The target was a bacterial ASCH domain-containing protein. The site on it was a short stretch of helix and loop, in which a tryptophan and two prolines lay among several acidic side chains, and the binder was a 126-residue nanobody. Nothing was measured experimentally; all structures and binding effects were computational predictions.

Target sequence: MDHGPDAMIALSIRQPYIELILRGIKKIEYRTRPTRRRERVYLYASTILADDPQSWAHLGLDPDELTRGRLVGTVEIVDCTGAPGDYQWRLARPERLAQPIRPLKRPQPMFFYPF

Starting nanobody: EVQLVESGGGLVQPGGSLRLSCAASGRAFSSFFMAWFRQAPGQEREFVAGIFRKSGFTLYADSVRGRFTNSRDNSKNTLYLQMNSLRAEDTAVYYCAALKNGRFGPTGFAESDFYWGQGTLVTVSS

Predicted structure:
Amino acid sequence: MDHGPDAMIALSIRQPYIELILRGIKKIEYRTRPTRRRERVYLYASTILADDPQSWAHLGLDPDELTRGRLVGTVEIVDCTGAPGDYQWRLARPERLAQPIRPLKRPQPMFFYPF
Amino acid sequence: EVQLVESGGGLVQPGGSLRLSCAASGRAFSSFFMAWFRQAPGQEREFVAGIFRKSGFTLYADSVRGRFTNSRDNSKNTLYLQMNSLRAEDTAVYYCAALKNGRFGPTGFAESDFYWGQGTLVTVSS
Repeated sequence: MDHGPDAMIALSIRQPYIELILRGIKKIEYRTRPTRRRERVYLYASTILADDPQSWAHLGLDPDELTRGRLVGTVEIVDCTGAPGDYQWRLARPERLAQPIRPLKRPQPMFFYPF
Repeated sequence: EVQLVESGGGLVQPGGSLRLSCAASGRAFSSFFMAWFRQAPGQEREFVAGIFRKSGFTLYADSVRGRFTNSRDNSKNTLYLQMNSLRAEDTAVYYCAALKNGRFGPTGFAESDFYWGQGTLVTVSS
């Protein structure tokens, strides 16, 4: 709506966190900044991997088995709680795209319009 | 089956460096997720660093990230741990480990999921 009738913003997240979101395992995205967005967003899998041993062990996949550099799904941001430097963005209703989509615009570290 | 033999442990001053090696024999080394664990006296065995077999992506425990470097040389069937800026809390027996089934179990770092070496002692003391 804000960037055209069908514009949907993308949220950039590192693997394995996106796969954990898509599986419904991860429901909280931890950020240093708050968001006022309460809408469905694309999930963009960052080309940078998270160095988080517990999350990789929980998933049980090699990074080469996961998609990066593409839009891979959507999720709804439904709440944001916390304090300066430590916010929890609550996510709901993840949906995997049938096929990963290459963004047409340059990805940004947090939010960007992919089309 | 794989046999793992660690070496390179010893006594070192705080701020110093050591390089550990783990020689593997038996089953093909390149087919394993390889890891280092350590156990201090009176403590449970803890994960230190791991390296994936395909991607070569390396994971580190928070306590060692930036100070330790994990690497593998498949041509020599050897896993390495370069330990820099050593601290007294790094004192432990260090174990080389190979993941038995090529994947983590449901709980991740269970000891029964790995083949283990005998360990090599690292003492950091002034």

Residues are numbered sequentially along each chain, not by an antibody scheme. In the starting model, the nanobody's CDR2 and CDR3 loops surrounded target W56. From the framework, F47 rested on target P53, the Y60 backbone hydrogen-bonded to target D51, and R65 formed a salt bridge with that aspartate. Each mutant was made from the best nanobody so far, called the parent, and compared with it.

## Mutant 1: F52→V/F57→W/L59→F/R103→H

Binder F52, F57 and L59 all lay against target W56, with the two rings also reaching target P63, while R103 had no stable partner. The substitutions were predicted to reduce binding greatly. No reliable pose emerged. Resizing three neighbors at once may have spoiled their fit around the tryptophan, although all remained hydrophobic.

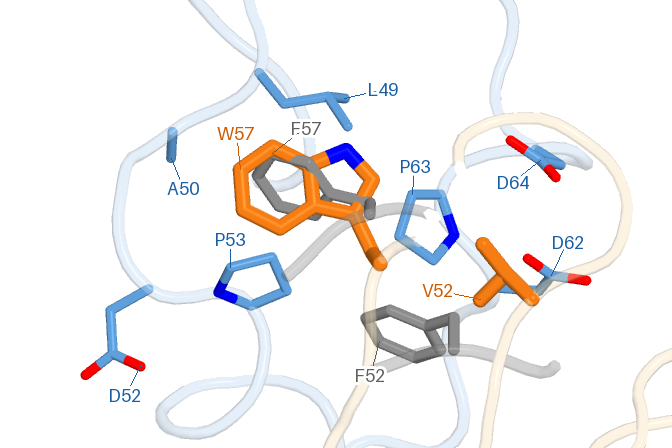
F57→W and F52→V near target L49, P53 and P63, with old side chains gray, new ones orange and target residues blue. Dashes in these pictures mark polar contacts in a single prediction; the description keeps to bonds found in a majority of the models.

## Mutant 2: L59→N/F104→M/G105→W/F109→L

Between them, binder L59, F104 and F109 covered target P53, Q54, W56 and A57, and G105 grazed that alanine. With these substitutions in place, predicted binding was far weaker than the parent's. The complex could not be modelled with confidence. Two lost rings, a polar replacement for leucine and new bulk at a glycine were all plausible causes.

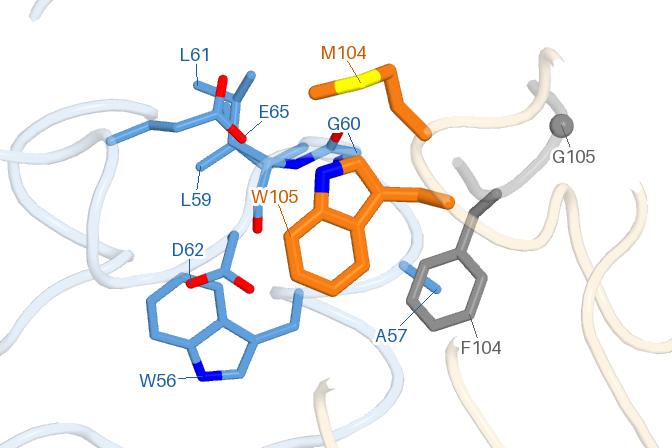
F104→M and G105→W, laid onto the parent's pose, near target W56, A57 and G60.

## Mutant 3: F104→D

The ring of F104, in CDR3, rested on target W56 and A57. Much weaker binding was computed for this single substitution, and no dependable pose was found. Aspartate probably did double harm, removing a nonpolar contact and bringing negative charge near target D62 and E65.

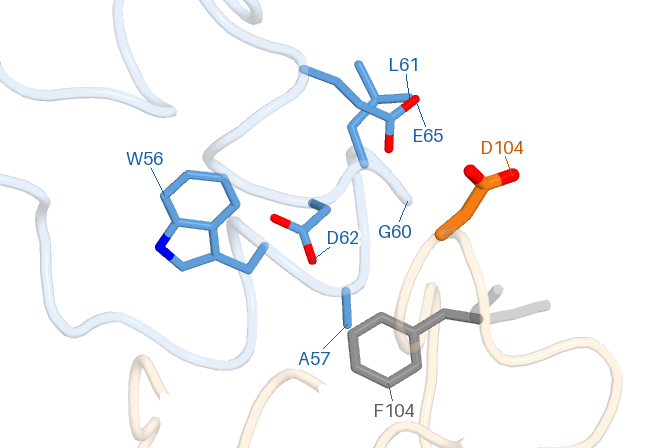
F104→D, laid onto the parent's pose, near target W56, A57, D62 and E65.

## Mutant 4: T58→D/L59→W

In CDR2, T58 brushed target D51, and L59 sat against target P53 and W56. The mutant was predicted to associate far less readily than the parent. Its contacts were uncertain, but the aspartate may have repelled target D51, or the indole may have overfilled the leucine's space.

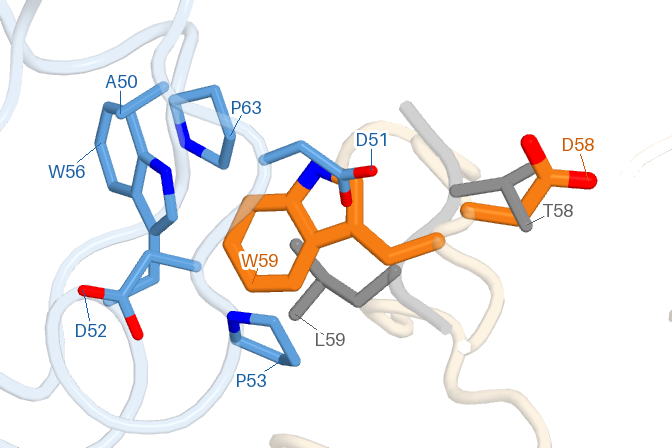
L59→W and T58→D beside target D51, P53 and W56.

## Mutant 5: G56→N/R103→L/P106→G/T107→S

Neither G56 in CDR2 nor the three CDR3 residues made lasting contact with the target. With the substitutions, the modelled complex seemed much more loosely bound and had no well-defined pose. Direct contacts did not explain this, although changes involving glycine and proline could have altered the shapes of the loops.

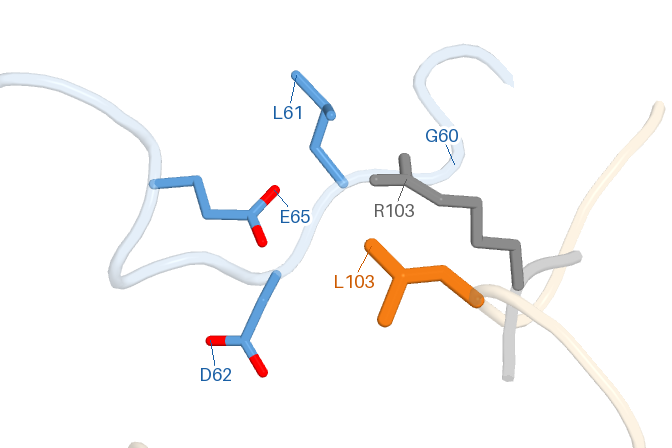
R103→L near target G60, L61, D62 and E65.

## Mutant 6: S55→Y

S55, in CDR2, made only glancing contact with target D62, P63 and D64. The prediction for tyrosine was a large loss of binding. The nanobody could not be placed reliably, and a likely inference was that this edge of the site left too little room for a ring.

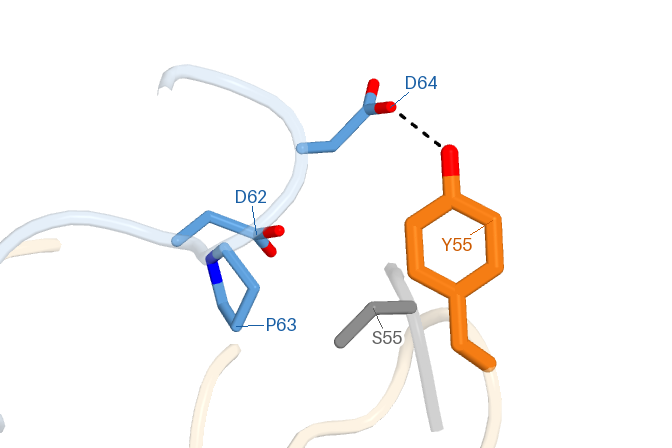
S55→Y beside target D62, P63 and D64.

## Mutant 7: F52→I/T58→A/L59→R/F109→L

Binder F52 and L59 shared target W56, binder F109 covered target P53, Q54 and A57, and T58 just reached target D51. With all four replaced, expected binding fell far below the parent's. No trustworthy contacts could be assigned. Putting a charge in the nonpolar cluster while removing two rings may have disrupted it.

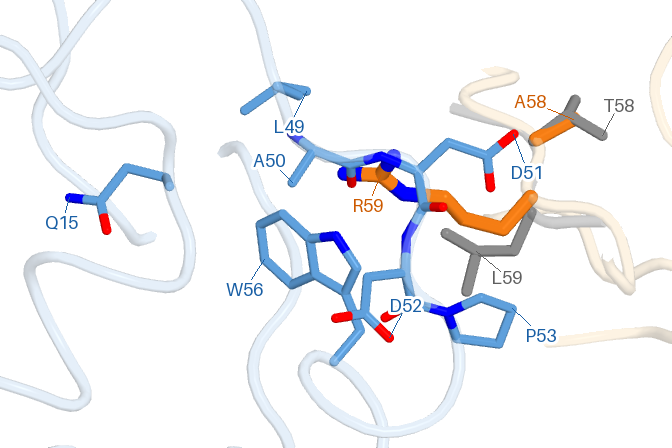
L59→R and T58→A, laid onto the parent's pose, near target D51, P53 and W56.

## Mutant 8: S55→V/F109→Y

Binder S55 skimmed target D62 through D64, while F109 lay on the helix bearing target P53, Q54 and A57. Weaker binding was computed for the pair, though the loss was less severe than the preceding ones. The pose was uncertain, and either the branched valine or the added ring hydroxyl could have been responsible.

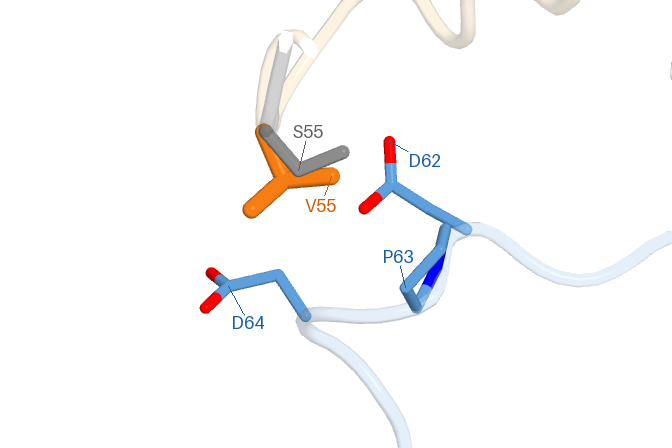
S55→V beside target D62, P63 and D64.

## Mutant 9: F57→Y/F104→R

Binder F57 spanned target L49, A50, D51, W56 and P63, and F104 met target W56 and A57. This mutant was expected to associate much less readily than the parent, and it gave no convincing pose. Both substitutions added polarity to packing surfaces, a cost that any attraction between arginine and the acidic site apparently did not repay.

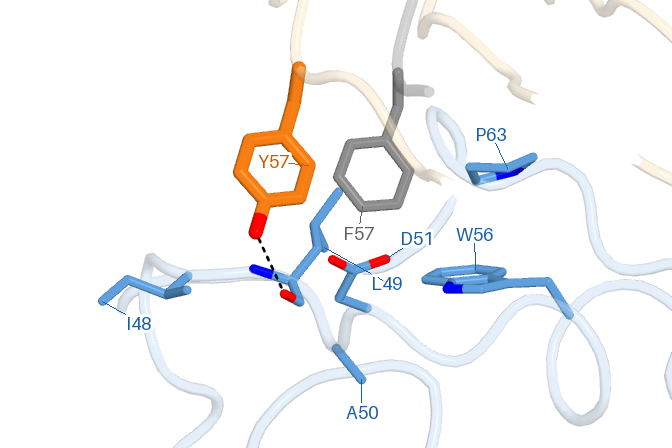
F57→Y among target L49, A50, D51, W56 and P63.

## Mutant 10: F52→L/L59→I/F104→L/F109→N

These four binder residues formed much of the cover over target P53, W56 and A57. With the substitutions, the predicted complex appeared far looser, and its geometry was unresolved. Removing three rings together probably sacrificed too much packing, but no single substitution could be blamed.

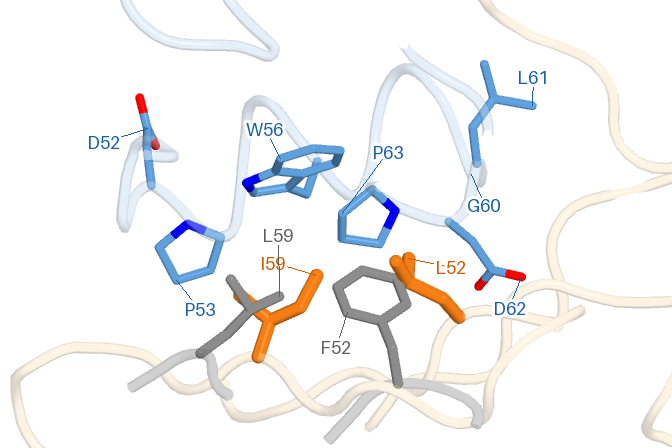
L59→I and F52→L near target P53, W56 and P63.

## Mutant 11: L59→S/R103→Q

Binder L59 touched target P53 and W56, whereas R103 had no persistent contact. The pair was predicted to reduce binding sharply, with no credible pose. Serine was probably too small and polar to stand in for leucine, though losing a positive charge near an acidic surface may also have mattered.

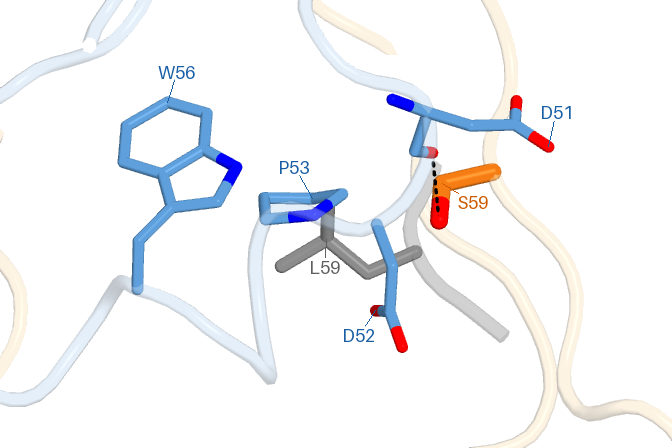
L59→S beside target D51, D52, P53 and W56.

## Mutant 12: F104→A/G108→I

In the parent, still the starting nanobody, F104 lay on target W56 and A57, and G108 grazed target A57. With both substitutions in place, predicted binding was far stronger, and this mutant became the parent.

A104 now sat against target L61 and D62, while I108 made only slight contact with target A57. In CDR2, the backbones of K54 and S55 gained hydrogen bonds to target D62. The loops seemed to have settled differently, perhaps because alanine freed space without the charge that aspartate had brought. The contributions of the two substitutions were not separated.

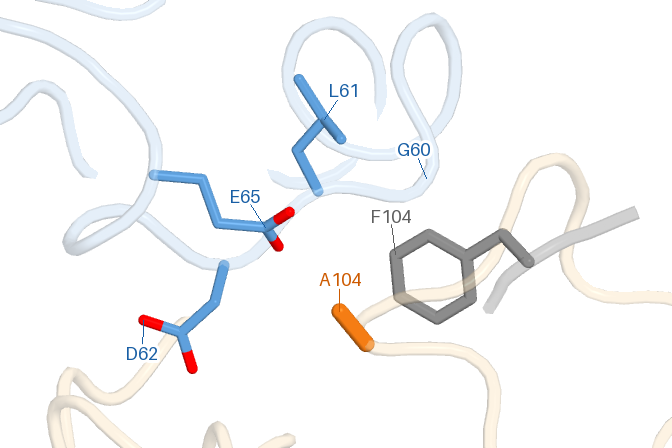
F104→A, with the earlier binder laid onto the new pose, near target G60, L61, D62 and E65.

## Mutant 13: F52→L/S55→D/F57→Y/G105→R

In the new parent, F52, S55 and F57 all touched target P63, S55 hydrogen-bonded to target D62, and G105 shared a backbone hydrogen bond with target G60. Far weaker binding was computed for the mutant, whose pose was not established. An aspartate facing target D62 was a likely source of repulsion, although the other substitutions also altered contacting residues.

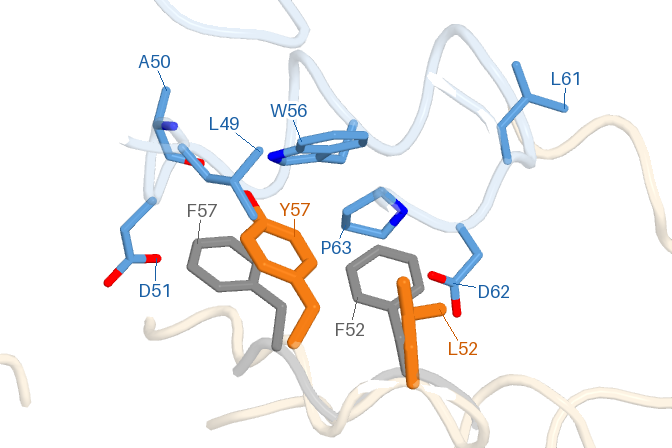
F57→Y and F52→L, laid onto the parent's pose, near target L49, W56, D62 and P63.

## Mutant 14: A110→S

A110, in CDR3, had no regular partner on the target. The mutant was predicted to associate about as readily as the parent. Serine found no partner either, which presumably explained the indifference, and the substitution was not carried forward.

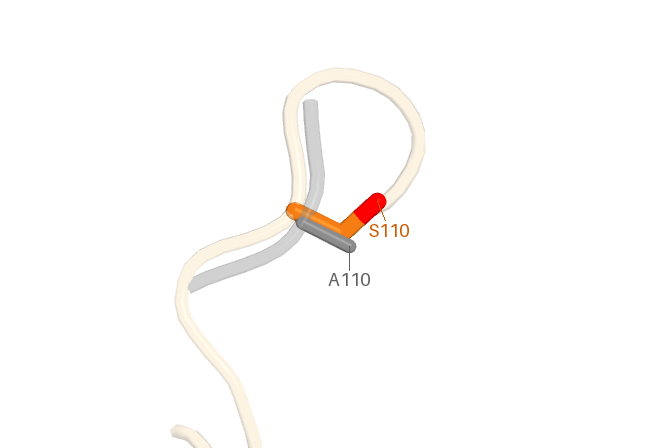
A110→S, with no target residue close enough to be drawn.

## Mutant 15: L99→A/A104→L/T107→V/I108→G

Within CDR3, L99 made no steady contact, A104 met target L61 and D62, T107 brushed target A57, H58 and G60, and I108 grazed target A57. With these substitutions, the modelled complex seemed more tightly bound, and the mutant became the parent.

L104 returned to target W56 and A57, the original phenylalanine's partners. V107 and the restored G108 lightly touched target A57, and A99 remained without a partner. Binder K54 and S55 lost their hydrogen bonds to target D62, but binder R53 formed a salt bridge with it. R103 formed another with target E65, and F109 regained target Q54. Leucine may have restored nonpolar packing while letting the arginines reach the acids, though it could not be credited alone.

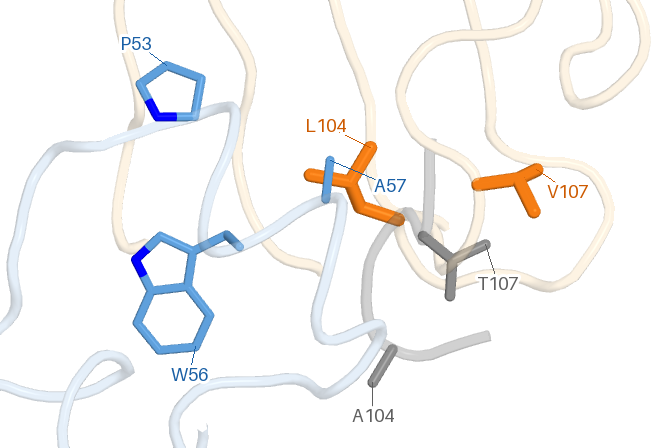
A104→L and T107→V, with the earlier binder laid onto the new pose, near target P53, W56 and A57.

## Mutant 16: F52→V/P106→R

Binder F52 lay against target W56, D62 and P63, and P106 skirted target A57 through G60. The prediction was a steep drop in binding, without a reliable pose. Valine may have been too short to replace the ring, or CDR3 may have lost the shape that proline imposed.

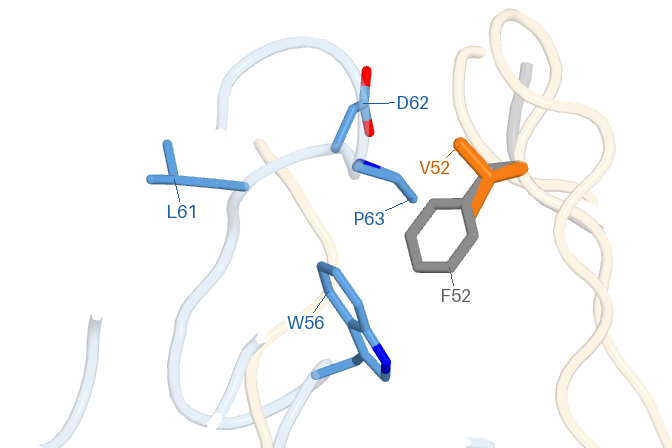
F52→V, laid onto the parent's pose, near target W56, L61, D62 and P63.

## Mutant 17: V107→F

V107, in CDR3, made only marginal contact with target A57. With phenylalanine in place, predicted binding was stronger than the parent's, and the substitution was kept.

The ring itself still only grazed target A57, and the new contacts arose elsewhere. Binder G108 formed a backbone-to-backbone hydrogen bond with target A57, P106 settled on target G60, and R53 packed against target D62. Phenylalanine therefore probably acted indirectly, by favoring a loop conformation that lay closer to the target.

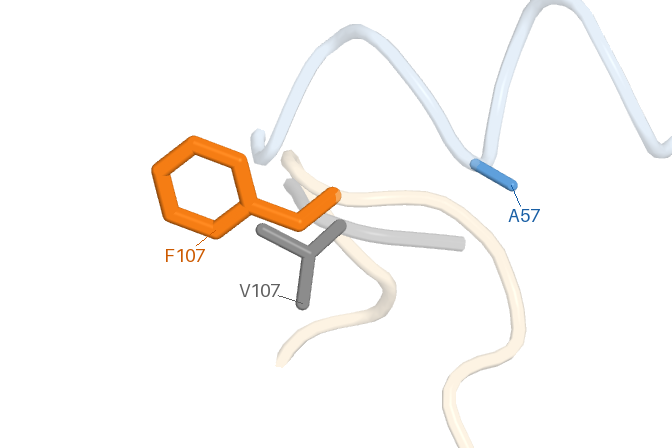
V107→F beside target A57.

## Mutant 18: S55→V

In this parent, S55 only brushed target P63. Much weaker binding was computed for valine, and the parent was retained.

V55 packed against target P63 and D64, and binder L104 gained contact with target G60. However, binder R53 lost both its packing and its salt bridge with target D62, and R103 lost a hydrogen bond to the backbone of target G60. The added bulk apparently bought nonpolar contact at the expense of more valuable polar interactions.

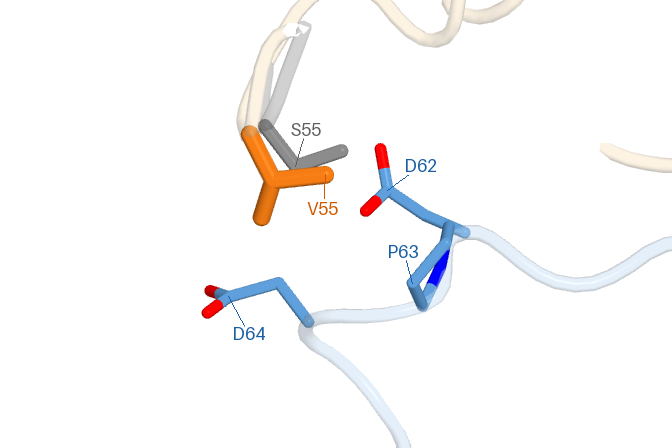
S55→V near target D62, P63 and D64.

## The resulting design and the target's preferences

The best design was mutant 17, predicted to bind far better than the starting nanobody. Its net substitutions were L99→A/F104→L/T107→F.

Final nanobody: EVQLVESGGGLVQPGGSLRLSCAASGRAFSSFFMAWFRQAPGQEREFVAGIFRKSGFTLYADSVRGRFTNSRDNSKNTLYLQMNSLRAEDTAVYYCAAAKNGRLGPFGFAESDFYWGQGTLVTVSS

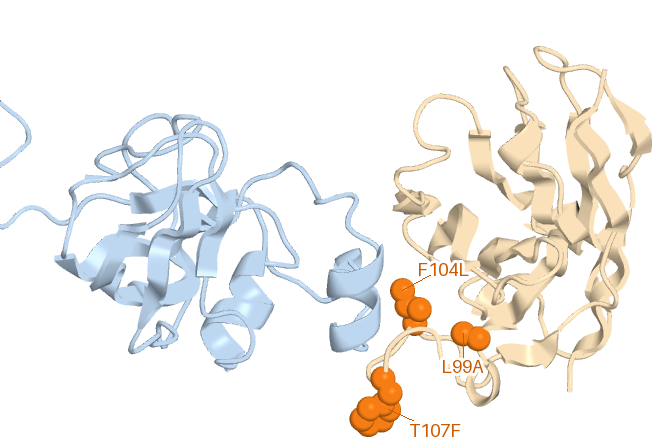
The whole final complex, with the target pale blue, the binder pale orange and side chains that differ from the start as orange spheres.

The predictions favored a nonpolar cover over target P53, W56, A57 and P63. In the confidently modelled final complex, binder F47, F52, F57, L59, L104 and F109 supplied it. Every mutant that altered binder F52, F57, L59 or F109 fared worse, although always with other substitutions present. Position 104 accepted phenylalanine, alanine or leucine in suitable surroundings, and at 107 phenylalanine was preferred to valine.

Around this center, the favored design matched the target's acids with basic side chains: binder R65 with target D51, R53 with target D62, K54 with target D64, and R103 with target E65. Backbone hydrogen bonds from binder Y60 and G108 and the packing of P106 completed the fit.

The predictions argued against aspartate at binder position 104, against replacing the small serine at 55 with tyrosine or valine, and against remodelling several core residues at once. They favored leaving CDR2 intact and tuning CDR3 with nonpolar side chains that let the charged rim stay engaged.